Side-chain changes in a minibinder against NADH dehydrogenase [ubiquinone] 1 alpha subcomplex assembly factor 3

The starting design was an 88-residue minibinder that lay against its target, the assembly factor from Pseudomonadota, through its third and fourth helices. No experimental measurements were used; all structures and binding effects are computational predictions.

Target: MHIQQDETTATYQIKRYEPGKIWINEACYEQSVIIRPHQLIVPWEPNQFADLTTRHFESLYDNKPDILLLGTGEISAIPSDDLLQELWQKGIGIEFMDSRRACFTYTVLAAEERNVAACIIIQ

Starting design: GLKEAIKDLIKALKKHGKPESFQKRLKKLKVDDKESIKELIEVFADILESFKGFRFKKNREKRKDLWDALDDLAEFLFENILFSDEDD

The two are predicted to dock like this:
């Protein structure tokens, strides 16, 4: 049994992920992205988890998602407490995981029509 | 398998005082039933939405079993439910 992603009303659907490549709709991107059901930001500046700062999330400040996912790259990594605290002060809490898990978690949430955004390090 | 992942999630939800409604919805599921799988995915999404955001590293370590259960379930759904028919 499976859930077909074509049953969603989302404009942007993640079709496949490999380290270094993400397929969204008909296109393959080799850059980090921020994806929401009706918005795609590519390129998203940080290529590596270590480059992340709070400014990289500024596009989300005016229309915050209910669920924000951070794909940390091929290997799961934990953001520093300082970064998490700075984002929290801006009203942003994030769920963090490796980028493969972020892609399929995003896909599940978008298929349930949730207000989700995923910031995915392509690494 | 899927039954084990659901059992672990229920145990973690109870341990960390998450709403009883999540636990009840998960306990009703029949994993061989299409409607139960749709409900499982909806409960998964509801649980993630119930998190109100801010996390320090210390808080994640405190709830590690809950996050491990959620990660295991998400991986199972992705690998076995969402994309399993594409291999055929």

On binder helix 3, F44 rested on target T105 and V108, L48 met L109, and D46 and E49 formed salt bridges with R114. On helix 4, A74 and F78 covered target F104, while D71 paired with R101, and E75 and E79 with R100. Each step changed the best design so far, called the template. All changes refer to binder residues.

1. D33G+F44W lowered predicted binding relative to the starting design. On helix 3, tryptophan kept the contacts with target T105 and V108 and reached L109, but neighbouring A45 lost target E112. The larger ring may have crowded the helix, although the glycine, in a loop without steady target contact, could also have contributed.

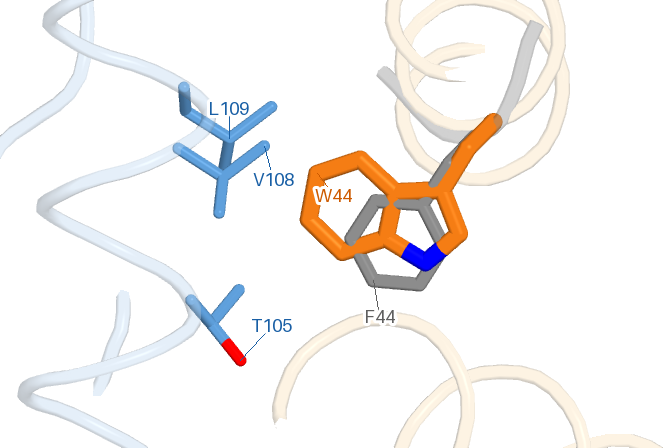
F44W beside target T105, V108 and L109, with the old side chain gray, the new one orange and target residues blue. In every panel, a dashed line is a polar contact in that particular model; a bond that most other predictions lack is treated as absent in the text.

2. S84I+D85R appeared to raise predicted affinity and became the template. Neither helix 4 position had held a steady contact, and afterwards only I84 grazed target K15. Elsewhere, binder F54 gained a backbone hydrogen bond to I94, and R55 replaced it against W88. Any benefit was probably indirect.

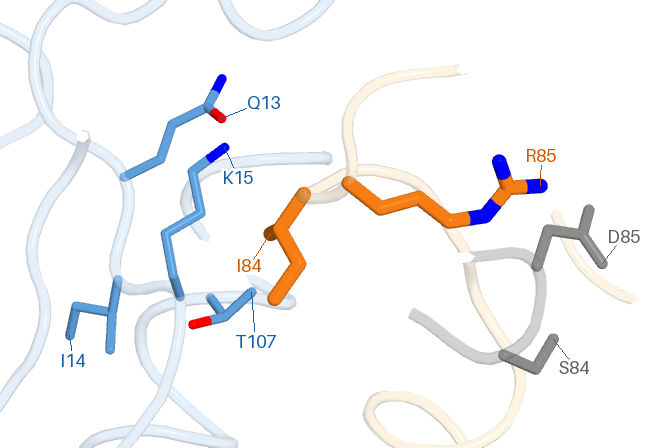
S84I+D85R near target Q13, I14, K15 and T107, with the old binder laid onto the new pose.

3. Once F78Q was in the sequence, predicted affinity fell sharply. The phenylalanine on helix 4 had covered target F104 and T107, whereas glutamine kept only F104. The binder shifted, and its F44 lost T105. As this change was made alone, it suggests that a flexible polar amide was a poor substitute for an aromatic ring on this patch.

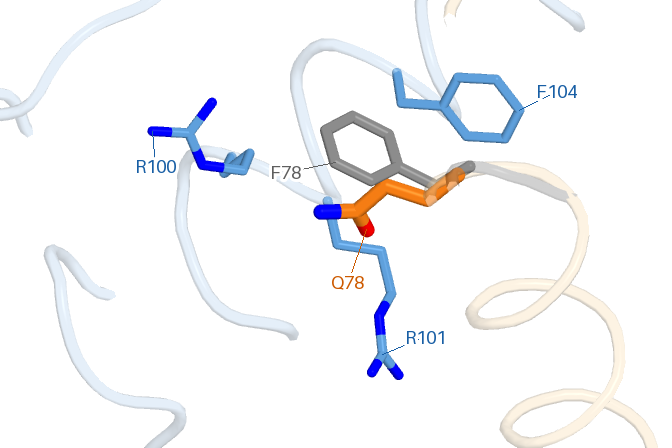
F78Q with target R100, R101 and F104, the old binder overlaid on the new pose.

4. Set against the template, F54R+F56L+R60M was computed to bind less well. At the end of helix 3, R54 gave up the backbone bond to target I94 and only brushed W88 and E95, while L56 lost Q85. On helix 4, M60 packed against I78 and F96 but could not reproduce arginine's hydrogen bond to the F96 backbone. The added nonpolar contact apparently did not offset these losses.

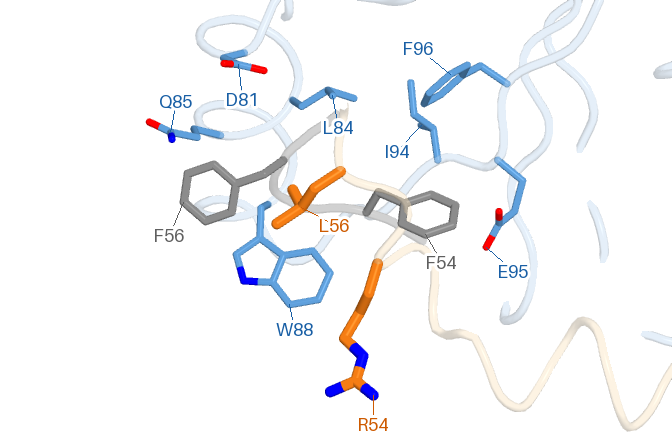
F54R and F56L near target Q85, W88, I94, E95 and F96.

5. With E42V+E49L+F54W, predicted binding deteriorated greatly. Valine removed a like-charge pairing with target E112, but L49, while still touching I67, forfeited the salt bridge to R114. W54 lay on Q85 and W88 instead of I94 and E95, and the binder moved. The lost salt bridge and bulkier ring were both plausible causes along helix 3.

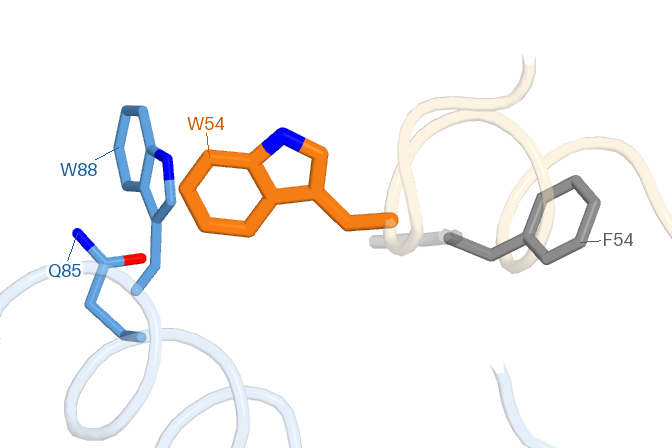
F54W with target Q85 and W88, the old binder overlaid on the new pose.

6. The D88N variant seemed to have lower computed affinity than the template. The binder's terminal residue went from no steady contact to a glancing one with target D6. In the shifted pose, binder K52 gained a salt bridge to D66 and F54 lost its bond to I94. The contacts did not clearly explain the decline.

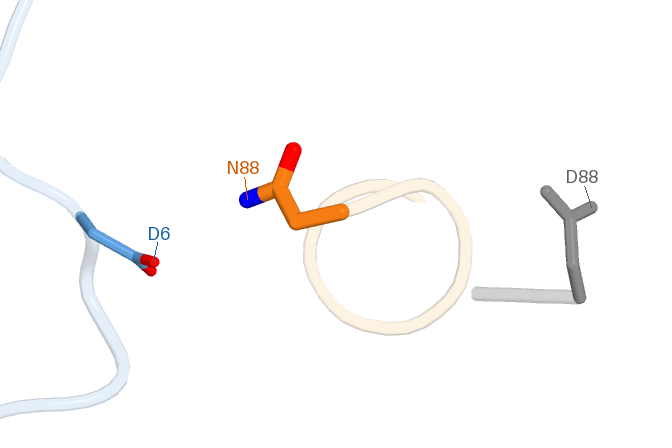
D88N near target D6, with the old binder laid onto the new pose.

7. After E42K+R55D+I84M, predicted affinity was about the same, and the template was retained. K42 packed against target E112, replacing an acid that had faced another acid. However, D55 lost Q85 and W88, M84 left K15, and the backbone bond from binder F54 to I94 disappeared. Gains and losses may have cancelled.

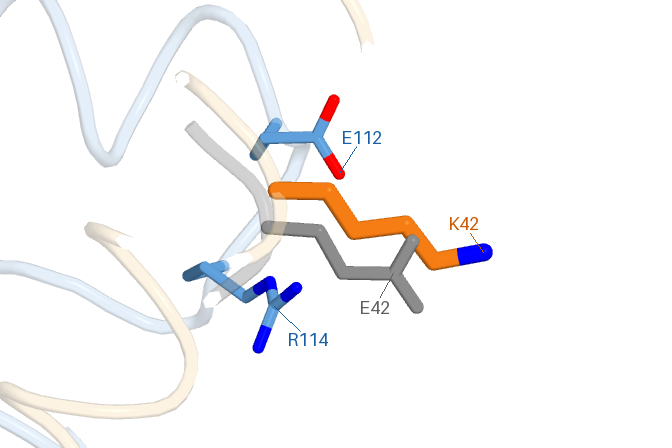
E42K beside target E112 and R114.

8. Compared with the template, E42D+F44Y+K52R was far inferior in modelled binding. D42 formed a salt bridge with target R114 but still faced the negative E112, and R52 kept only a faint contact with G93. Like tryptophan in step 1, Y44 reached L109 while binder A45 lost E112, this time in a shifted pose. The repetition hinted at limited room at position 44, though neither ring was tested alone.

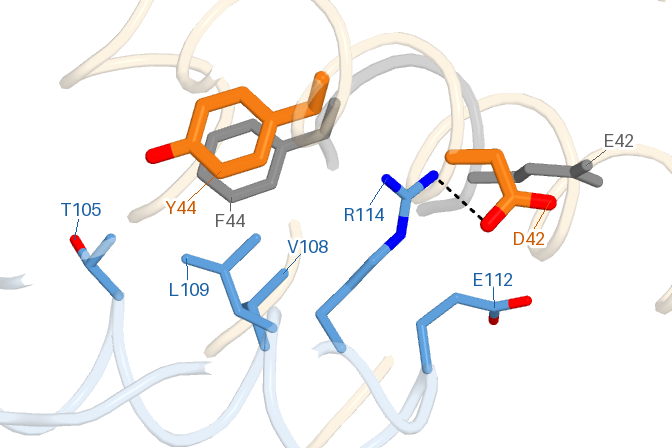
F44Y and E42D with target T105, V108, L109, E112 and R114.

9. For F56V+D71E+L77R, predicted binding was far poorer. The original residues had contacted target Q85, R101 and V108, respectively. The variant could not be placed reliably, so its contacts were unknown. Putting a charged arginine where leucine had met nonpolar V108 was a plausible, unproven cause.

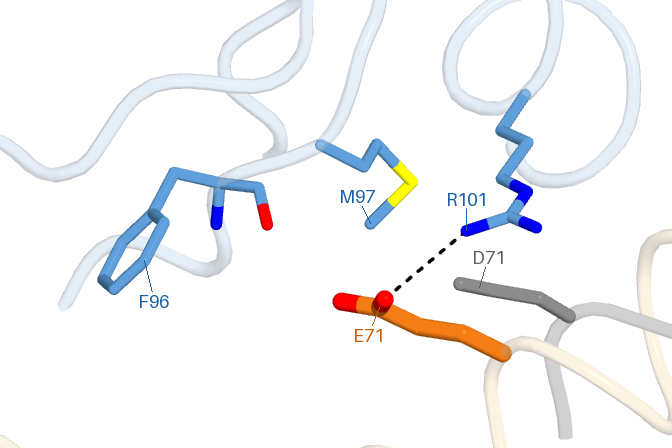
D71E near target F96, M97 and R101.

10. E75H+R85P+E86R appeared to reduce computed affinity severely. H75 stayed on target F104 but lost glutamate's salt bridge to R100. P85 made no steady contact, and R86 only skimmed K15. Proline cannot donate a backbone hydrogen bond and may have disturbed the end of helix 4; the pose also shifted.

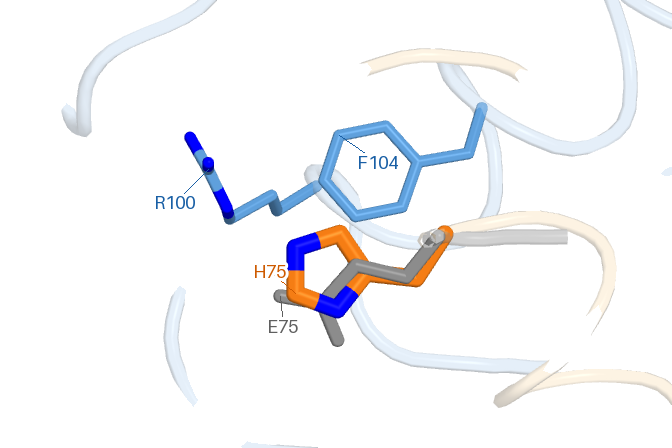
E75H beside target R100 and F104.

11. Once E42K+L48F+W67R was introduced, predicted affinity rose, giving a new template. On helix 3, L48 had touched only target L109, whereas F48 spread across I67, L69, E95, T105 and L109, apparently filling a largely nonpolar pocket. K42 again met E112, though near the like-charged R114, and R67 lost tryptophan's contact with E95. The binder resettled with its L82 on T107 and V108, and without the backbone bond to I94. F48 was the likeliest contributor, but was not isolated.

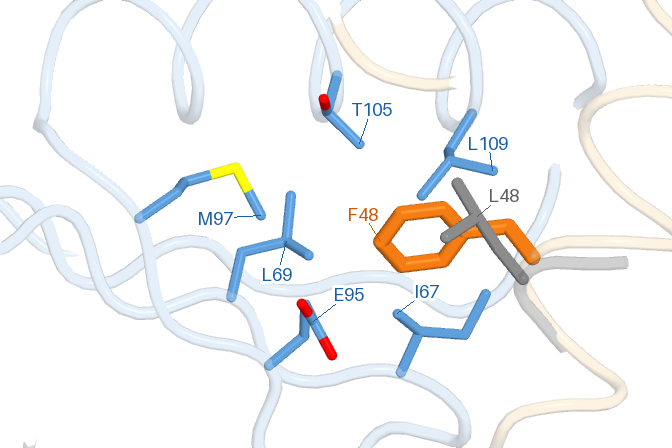
L48F among target I67, L69, E95, M97, T105 and L109.

12. Against this template, D33L+F78W+I81M was predicted to bind much more weakly. W78 kept target F104 and T107 and extended to I14, K15 and R16. M81 moved from I3 to T107 and V108, which binder L82 vacated, and L33 lost a faint contact with M1. The wider reach of tryptophan thus came with a shifted pose, suggesting that helix 4 accommodated this combination poorly.

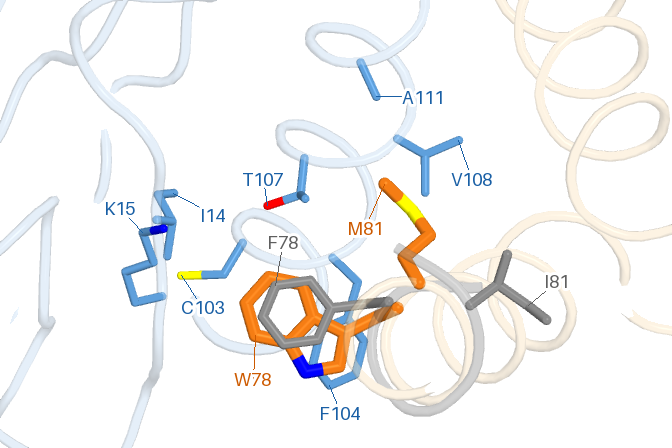
F78W and I81M with target I14, K15, F104, T107 and V108.

13. With K18M+K52H+F76H, modelled binding improved, and the variant became the template. K52 on helix 3 had scarcely reached target G93; histidine, whose ring can both pack and hydrogen-bond, lay against G93 and E95 and bonded to the latter. As the pose adjusted, binder R67 gained a salt bridge to E95 and a hydrogen bond to the F96 backbone. Positions 18 and 76 made no steady contact before or after, so the polar network around E95 was the most plausible explanation.

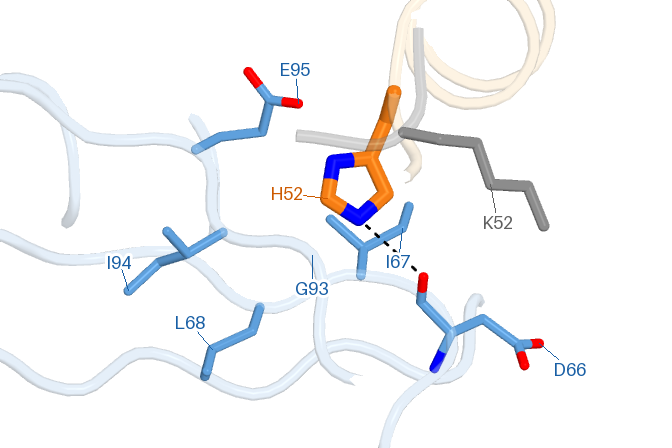
K52H near target D66, I67, G93, I94 and E95.

14. K42F+H52K appeared to lower predicted affinity. F42 still packed on target E112 but offered no complementary charge. The restored lysine only grazed D66 and E95, losing histidine's hydrogen bond, and binder E75 lost its salt bridge to R100. This supported a role for H52 without separating it from position 42.

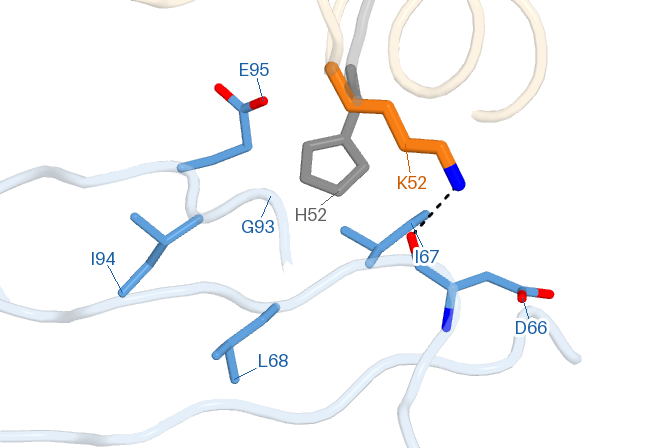
H52K near target D66, I67, G93, I94 and E95.

15. After E61Y, predicted affinity was essentially unchanged, and the template stood. Neither residue at this helix 4 position held a steady target contact. Binder R55 gained a salt bridge to E95 while E75 lost its own to R100, suggesting that the latter was replaceable.

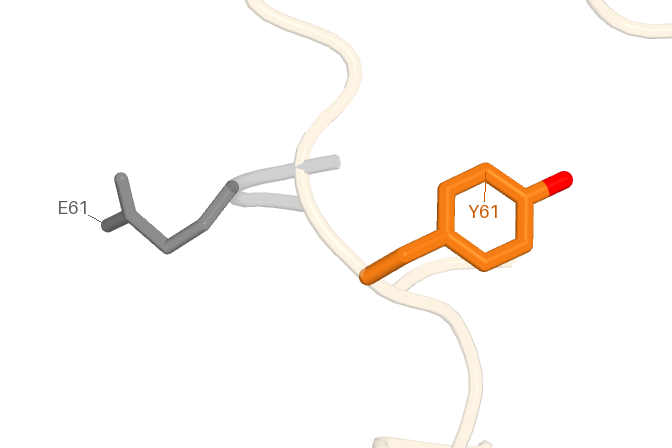
E61Y, with the old binder laid onto the new pose and no target residue close enough to be drawn.

16. Set against the template, D87N was superior in computed binding and was carried forward. It removed a negative charge at the end of helix 4, but neither residue steadily touched the target. The only new feature was binder K42 lying near the like-charged R114, so the contacts did not explain the gain.

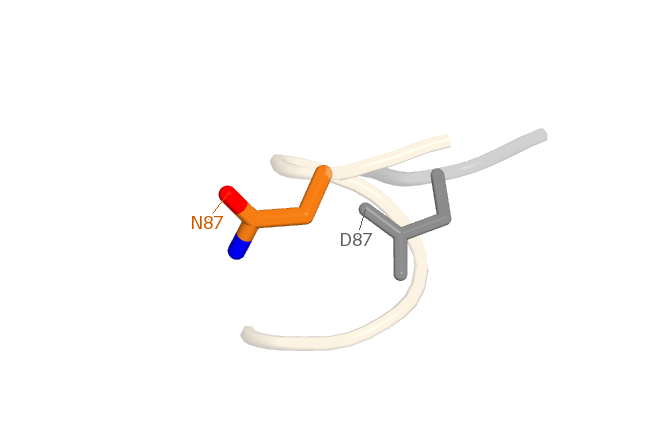
D87N, with no target residue close enough to be drawn.

The design from step 16 was the best overall. It carried K18M+E42K+L48F+K52H+W67R+F76H+S84I+D85R+D87N, had a confidently modelled interface, and was predicted to bind far better than the start.

Final design: GLKEAIKDLIKALKKHGMPESFQKRLKKLKVDDKESIKELIKVFADIFESFHGFRFKKNREKRKDLRDALDDLAEHLFENILFIREND

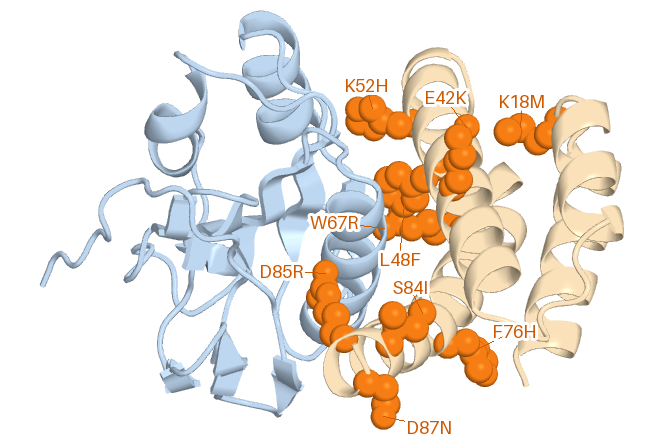
The final complex, with the target pale blue, the binder pale orange and side chains differing from the start as orange spheres.

For this target, the predictions favored a nonpolar core on binder helices 3 and 4: F48 in the pocket around target I67, L69 and L109, F44 on T105, V108 and L109, F78 on F104 and T107, and aliphatic L77 and I81 against V108. Around that core they favored complementary polar groups: acids at binder 46 and 49 for target R114 and, less certainly, at 75 for R100; lysine at 42 beside E112; and H52 and R67 for E95, with R67 also bonding to the F96 backbone.

The predictions most clearly disfavored glutamine at binder 78. On the weaker evidence of combined changes, they also disfavored rings larger than phenylalanine at 44 or 78, a charge at 77, loss of the acid at 49 and proline at 85. Additional contacts alone did not ensure better predicted binding.